The target is an Xcc1710-like domain-containing protein from Pseudomonadota: MKLTLETSAANLISAWEPDAIRVGKNWLRGHLILSSQHIIRDWAVTAPEALQAHDLKPAIDLGPKIILLGTGNRMVLPDINLMTELASQGIGLEIMDTPAACRTYNVLIHEYRDVVAALFIG

The starting binder is a 93-residue minibinder: GIDKKFLRELKEKVEKEVKKVKKADDEEAIKKIVKTVIKYAEELYDYVEKLGKYEQILEEILYIIFGFKKKGNNELLNLVRMRHLIDIIDRLL

This is the structural model for those sequences.
Amino acid sequence: MKLTLETSAANLISAWEPDAIRVGKNWLRGHLILSSQHIIRDWAVTAPEALQAHDLKPAIDLGPKIILLGTGNRMVLPDINLMTELASQGIGLEIMDTPAACRTYNVLIHEYRDVVAALFIG
Amino acid sequence: GIDKKFLRELKEKVEKEVKKVKKADDEEAIKKIVKTVIKYAEELYDYVEKLGKYEQILEEILYIIFGFKKKGNNELLNLVRMRHLIDIIDRLL
Repeated sequence: MKLTLETSAANLISAWEPDAIRVGKNWLRGHLILSSQHIIRDWAVTAPEALQAHDLKPAIDLGPKIILLGTGNRMVLPDINLMTELASQGIGLEIMDTPAACRTYNVLIHEYRDVVAALFIG
Repeated sequence: GIDKKFLRELKEKVEKEVKKVKKADDEEAIKKIVKTVIKYAEELYDYVEKLGKYEQILEEILYIIFGFKKKGNNELLNLVRMRHLIDIIDRLL
């Protein structure tokens, strides 16, 4: 019996590259949304600068207290009103580059299941 | 170059505030913790500014500082910002 599987079931990000992240045994490509219980592939977004609140609906629907937005290889601030819109729903938004979002997600997810990562990959 | 002793000591100071904020259960304690972390972020900013070549990191530090100063922050967001600050320090180390 392997008690550490509960921690592994948190969808930990074990590796990342400019165009992929590894979750469990799988290398995943394309923009995606990740929580302790869900992986949403094929997140249909193009650029962090153009991100709107409706683009985050799949992440919001997971019921997070925090969304970590990974904007690719560097931090890129999206539309100024995005944080205000999420805050009105009781959701915090923190913006960082995608490698930082992966590291931060891993640190937090063991204790805080209310964290969702929305990641621009590649 | 990089003064790693300064950065490691600053990281340790922020880590101590992370431990405090996880245990805090009243708003005044959290406000004191956040003010202390803002001071550490400003110290990091001043240090990195003097290096003269890390403009993107300076923007990230300012983003974090202004985030702490906004009204309506939830407790988990404070922790996330502290972890973001620690990540910046680690990238400099």

The site combines target strands bearing Ile66, Leu68 and Glu94 to Met96, a helix running through Ala100, Arg103, Val107, Leu108 and Glu111, and loops carrying Arg74, Met75 and Asp97. The binder meets it mainly with helices 3 and 4. All structures and effects on binding here are a model's predictions, not measurements. Each step makes substitutions in the template, the best binder so far, and is judged against it.

What happens when the starting binder takes Asn74Phe + Asp87Ile? It is predicted to bind much more weakly. Binder Asn74, in a loop, has no steady contact, whereas phenylalanine reaches target Ile66 and Gly92. On helix 4, isoleucine still touches target Ala100 and Arg103 but cannot keep Asp87's salt bridge to that arginine, which binder Asp90 takes up instead. Losing the original charge pair may be costly, though either substitution could be responsible.

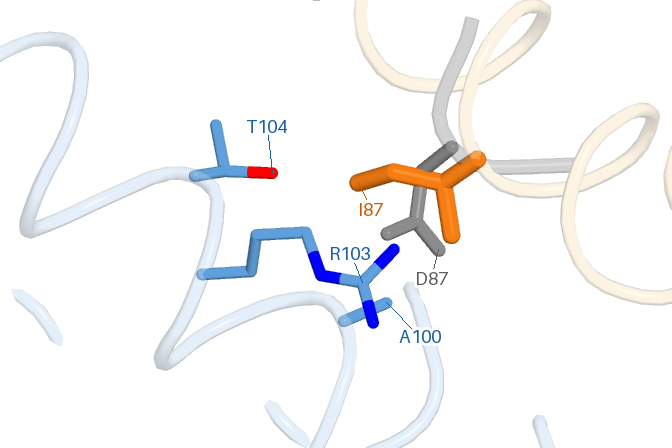
Asp87Ile near target Ala100, Arg103 and Thr104, with the old side chain gray, the new one orange and target residues blue. Dashes in these pictures mark polar contacts in a single prediction; the text counts only contacts that most of the models share.

How does Asn74Asp fare in the same binder loop? Predicted binding stays about the same. Neither the amide nor the similarly sized acid holds a steady contact with the target, so the added charge seems to find no partner. The template is unchanged.

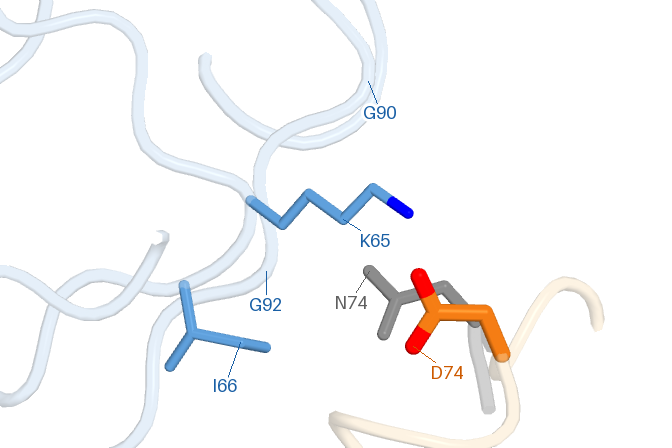
Asn74Asp with target Lys65, Ile66, Gly90 and Gly92.

What does Gln56Asn do on helix 3? The binder is predicted to bind about as tightly as before. Gln56 rests against target Arg74, and asparagine, one carbon shorter, loses steady touch with it. That contact apparently contributes little, and the template keeps glutamine.

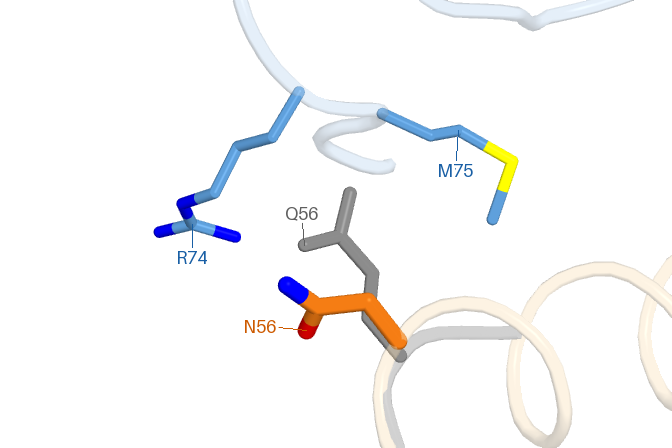
Gln56Asn beside target Arg74 and Met75.

What follows from Lys22Ser + Val80Ile? Weaker binding is predicted. Serine on helix 1, short and uncharged, gives up Lys22's salt bridge to target Glu111. On helix 4, isoleucine keeps Val80's contacts with target Ile66, Leu68, Glu94 and Leu108 and adds Thr104, while binder Tyr63 loses its hydrogen bond to Glu94. The missing charge pair or crowding by the larger side chain could explain the setback, and this step cannot separate them.

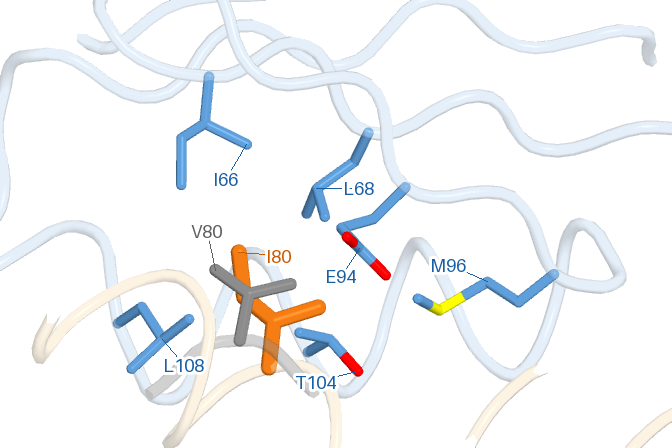
Val80Ile among target Ile66, Leu68, Glu94, Met96, Thr104 and Leu108.

How does helix 4 respond to Leu77Arg + His84Ala? This variant is predicted to bind far more weakly. Binder Leu77 lies against target Ile66 and Glu94; arginine retains Ile66, reaches Gly92 and forms a salt bridge with Glu94. Alanine, however, loses the contact that His84 makes with target Met96, and binder Tyr63's hydrogen bond to Glu94 disappears. Uncovering the methionine may hurt, or the long arginine may disturb its neighbours. In either case, the new salt bridge does not rescue the pair.

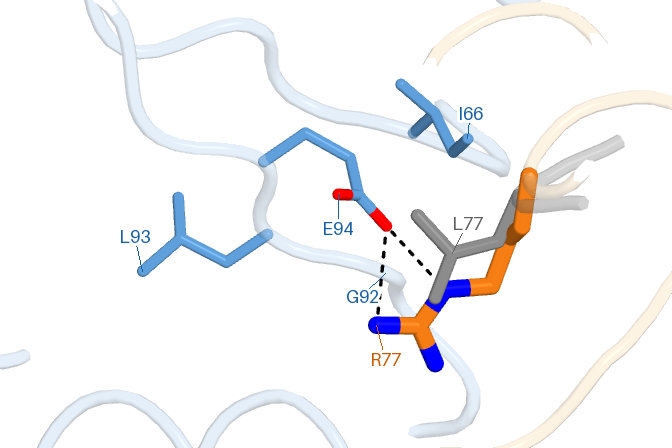
Leu77Arg with target Ile66, Gly92, Leu93 and Glu94.

What is the effect of Leu77Gln? The binder is predicted to bind more tightly, and this version becomes the template. Glutamine preserves leucine's contacts with target Ile66 and Glu94, touches Gly92 and adds a hydrogen bond to Glu94. Nearby, binder Arg81 settles against that same glutamate, and binder Asn74 meets target Lys65.

A plausible reading is that a neutral amide suits a spot bordered by both a nonpolar side chain and an acid, since it can pack and also donate a hydrogen bond. Arginine engages Glu94 too, but it is longer, puts another positive charge near binder Arg81, and is only seen together with His84Ala.

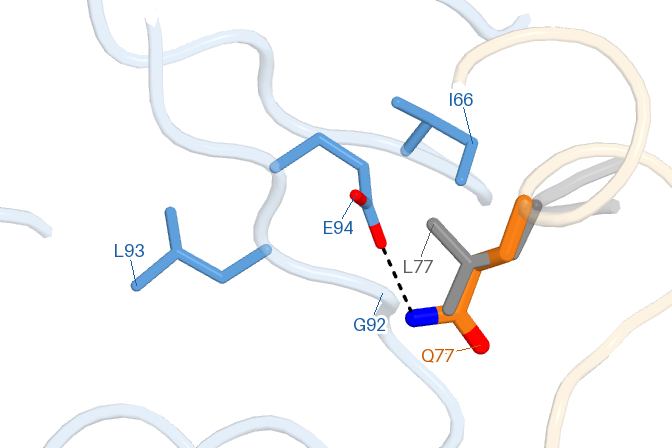
Leu77Gln with target Ile66, Gly92, Leu93 and Glu94.

Does Leu51Ala on helix 2 alter binding? No appreciable change is predicted. Neither leucine nor alanine has a steady contact with the target, so trimming this side chain takes nothing directly from the interface. The template keeps Leu51.

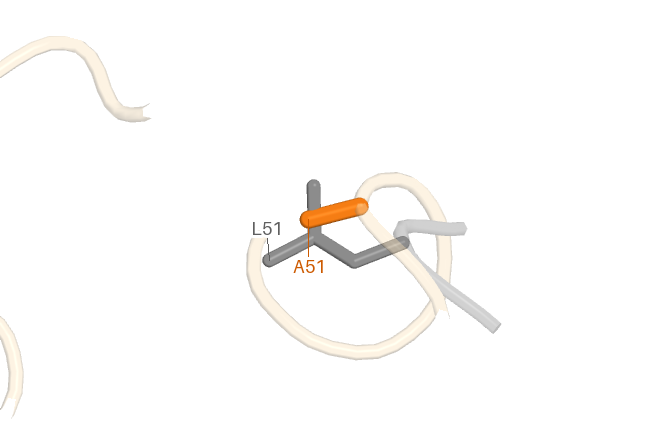
Leu51Ala, with no target residue close enough to be drawn.

What comes of Asn73Ser + Arg83Tyr? Tighter binding is predicted, and both substitutions enter the template. Binder loop position 73 makes no steady contact before or after. On helix 4, Arg83 touches only target Val107, whereas tyrosine lies across Val107, Leu108 and Glu111 and hydrogen-bonds to the glutamate. Around it, binder Leu76 trades target Tyr112 for Arg113, binder Val80 regains target Leu108 as binder Leu79 leaves it, and binder Asn74 parts from target Lys65.

A flat aromatic ring with a polar tip seems well matched to a nonpolar helix face edged by an acid. That makes tyrosine the likelier source of the gain, although neither substitution is tried alone.

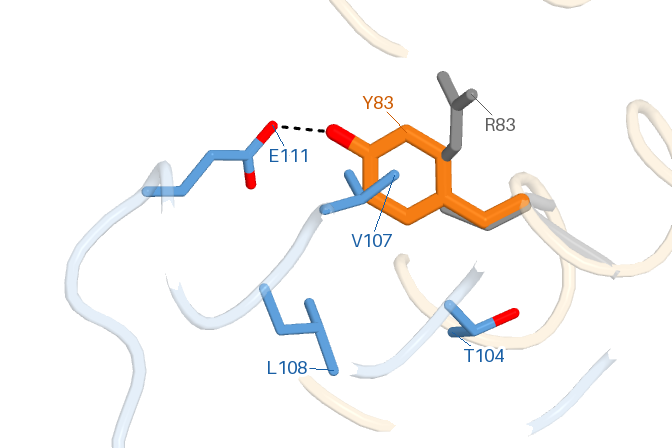
Arg83Tyr against target Thr104, Val107, Leu108 and Glu111.

What does Arg91Lys bring to helix 4? Predicted binding is essentially level. Lysine maintains the salt bridge to target Asp97 and no longer sits close to the like charge of target Arg103. Easing that apparent repulsion brings no clear benefit, so either basic residue seems adequate, and Arg91 stays.

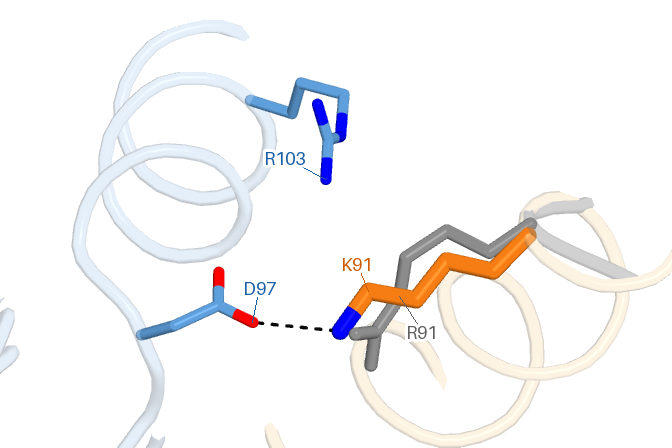
Arg91Lys with target Asp97 and Arg103.

How does the charge reversal Arg8Glu on helix 1 play out? The variant is predicted to bind about as well as the template. Position 8 has no steady target contact with either charge. Binder Asn74 and Leu76 pick up contacts with target Lys65, but with no evident benefit, and the substitution is not kept.

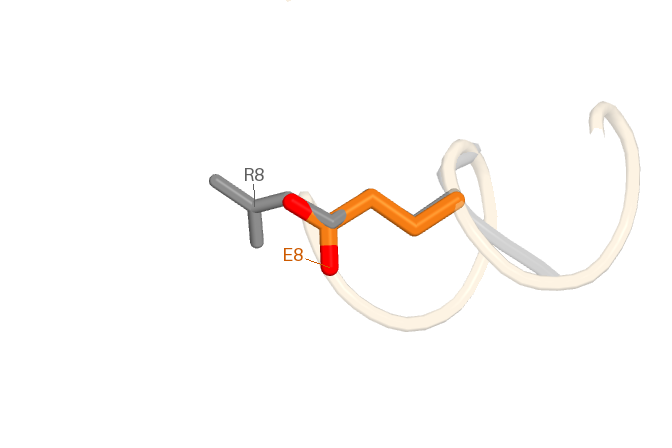
Arg8Glu, with no target residue near enough to show.

What results from Glu27Lys + Gln56Asn? Little difference in binding is predicted, so the template stands. Position 27 on helix 2 stays clear of the target, and Asn56 only grazes target Arg74, on which glutamine rests. Elsewhere, binder Tyr63 gains target Met83, and binder Asn74 and Glu75 meet target Lys65. Binder Leu76 and Val80 lose target Arg113 and Leu108, respectively, and binder Tyr83 drops its hydrogen bond to Glu111. These shifts may offset one another or simply matter little.

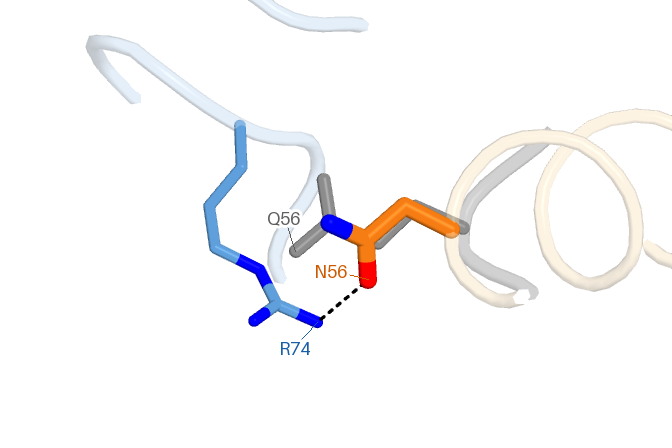
Gln56Asn next to target Arg74.

What is the outcome of Tyr63Leu + Asp87Tyr? The binder is predicted to bind more weakly. On helix 3, Tyr63 packs against target Met75, Leu77 and Ile95 and hydrogen-bonds to Glu94 and the Ile95 backbone. Leucine, shorter and lacking a hydroxyl, keeps only the Met75 and Leu77 contacts. Tyrosine at binder position 87 touches target Ala100 and Arg103 and hydrogen-bonds to Asp97, but forfeits the salt bridge to Arg103. Neighbouring contacts also shift, and binder Tyr83 loses its hydrogen bond to Glu111.

Both substitutions remove polar interactions, so either could account for the decline. As with Asp87Ile, a variant lacking the acid at 87 does worse, which is suggestive but does not isolate the cause.

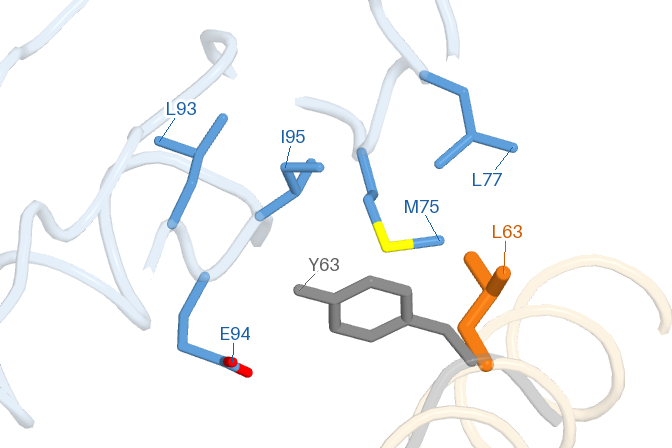
Tyr63Leu with target Met75, Leu77, Leu93, Glu94 and Ile95.

Where does Ile38Leu + Gln56Asn leave the binder? Its predicted binding is about the same, and neither substitution is adopted. Position 38 on helix 2 has no steady target contact in either form. This time Asn56 hydrogen-bonds to target Arg74, replacing glutamine's packing. Whether asparagine misses, brushes or bonds to that arginine, the outcome is alike, suggesting that little depends on this contact.

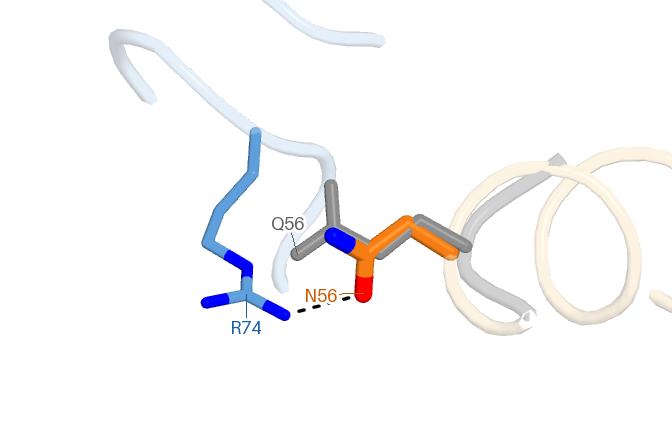
Gln56Asn and target Arg74.

What does Glu27Lys do by itself? Binding is predicted to hold roughly steady, leaving the template as it is. Neither side chain reaches the target. Even so, binder Tyr63 gains target Met83, binder Leu76 moves from target Arg113 to Lys65 and Tyr112, binder Val80 loses target Leu108, and binder Tyr83 again loses its bond to Glu111. Such drift after a remote substitution may just be variation between modelled structures. It also suggests that Tyr83's packing counts for more than its hydrogen bond.

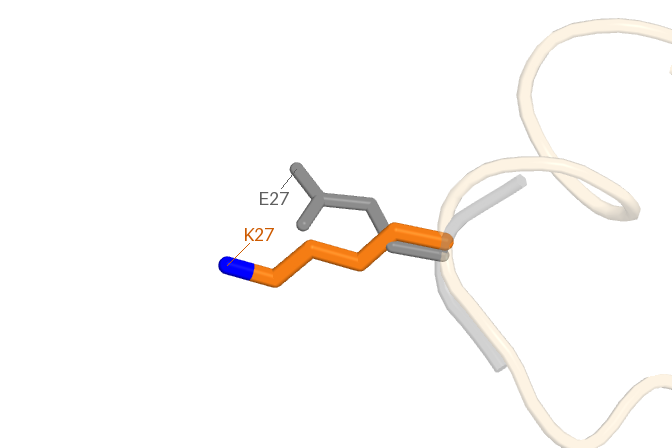
Glu27Lys, with no target residue within drawing range.

How do Lys19Glu + Leu62Asn affect the binder? The pair is predicted to bind much like the template and is not carried forward. Position 19 on helix 1 and position 62 on helix 3 lack steady target contacts before and after. That probably explains why a reversed charge and a nonpolar-to-polar swap pass unnoticed, even with one of them next to binder Tyr63.

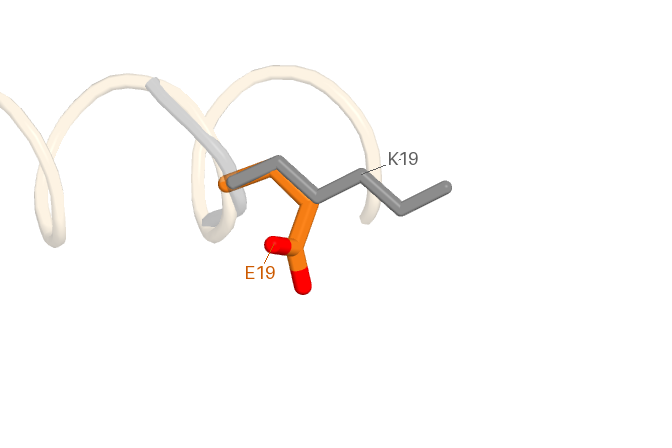
Lys19Glu, with no target residue close enough to appear.

What happens with Val80Glu + Arg81Val on helix 4? Far weaker binding is predicted, and the model finds no reliable placement for the binder, so the new contacts are unknown. In the template, Val80 nestles among target Ile66, Leu68, Glu94 and Leu108, while Arg81 packs against Glu94 and forms a salt bridge with it. Glutamate would presumably bury a charge in a largely nonpolar patch beside another acid, just as valine removes that acid's positive partner. Either change could be damaging, and both are discarded.

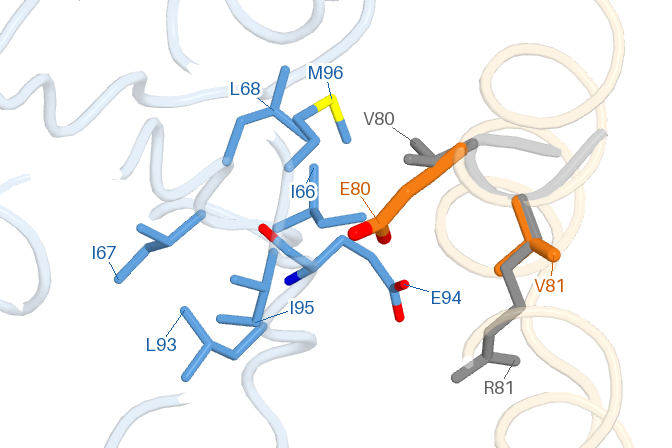
Val80Glu + Arg81Val laid onto the template's pose, with target Ile66, Ile67, Leu68, Leu93, Glu94, Ile95 and Met96.

The best design overall carries Asn73Ser + Leu77Gln + Arg83Tyr and is predicted to bind much more tightly than the starting binder, with a confidently modelled interface.

Its sequence is: GIDKKFLRELKEKVEKEVKKVKKADDEEAIKKIVKTVIKYAEELYDYVEKLGKYEQILEEILYIIFGFKKKGSNELQNLVRMYHLIDIIDRLL

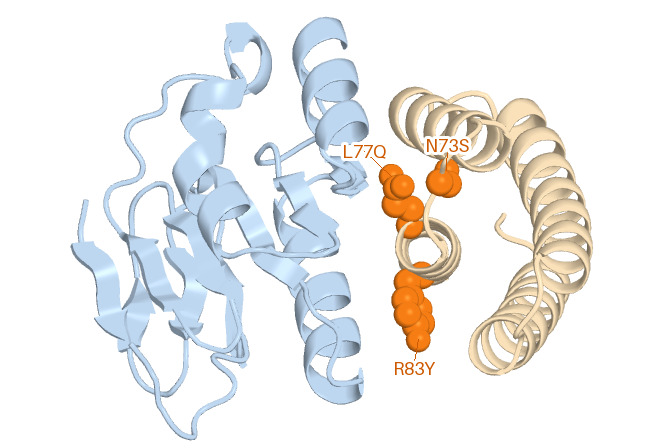
The whole final complex, with the target pale blue, the binder pale orange and side chains that differ from the start as orange spheres.

For this target, the predictions favor a binder that surrounds target Glu94 with polar partners: tyrosine at 63, glutamine at 77 and arginine at 81. Beside them, they favor a small nonpolar valine at binder position 80 against target Ile66 and Leu68, histidine at 84 over target Met96, and tyrosine at 83 across target Val107 and Leu108. Complementary charges complete the interface, with binder Lys22 facing target Glu111, binder Asp87 facing target Arg103, and arginine or lysine at 91 facing target Asp97. Of these preferences, only glutamine at 77 shows a gain in isolation; the evidence for most others comes from paired substitutions.

The same caution applies to what the predictions disfavor: an acid or a bulkier residue at binder position 80, shrinking Tyr63 or His84, and removing the charges at 22, 81 or 87. The substitutions tried away from the interface, and shortening Gln56, offer no clear predicted gain on their own. Extra contacts are no guarantee either, since the favored additions are those that fit the local chemistry while leaving the main interactions in place.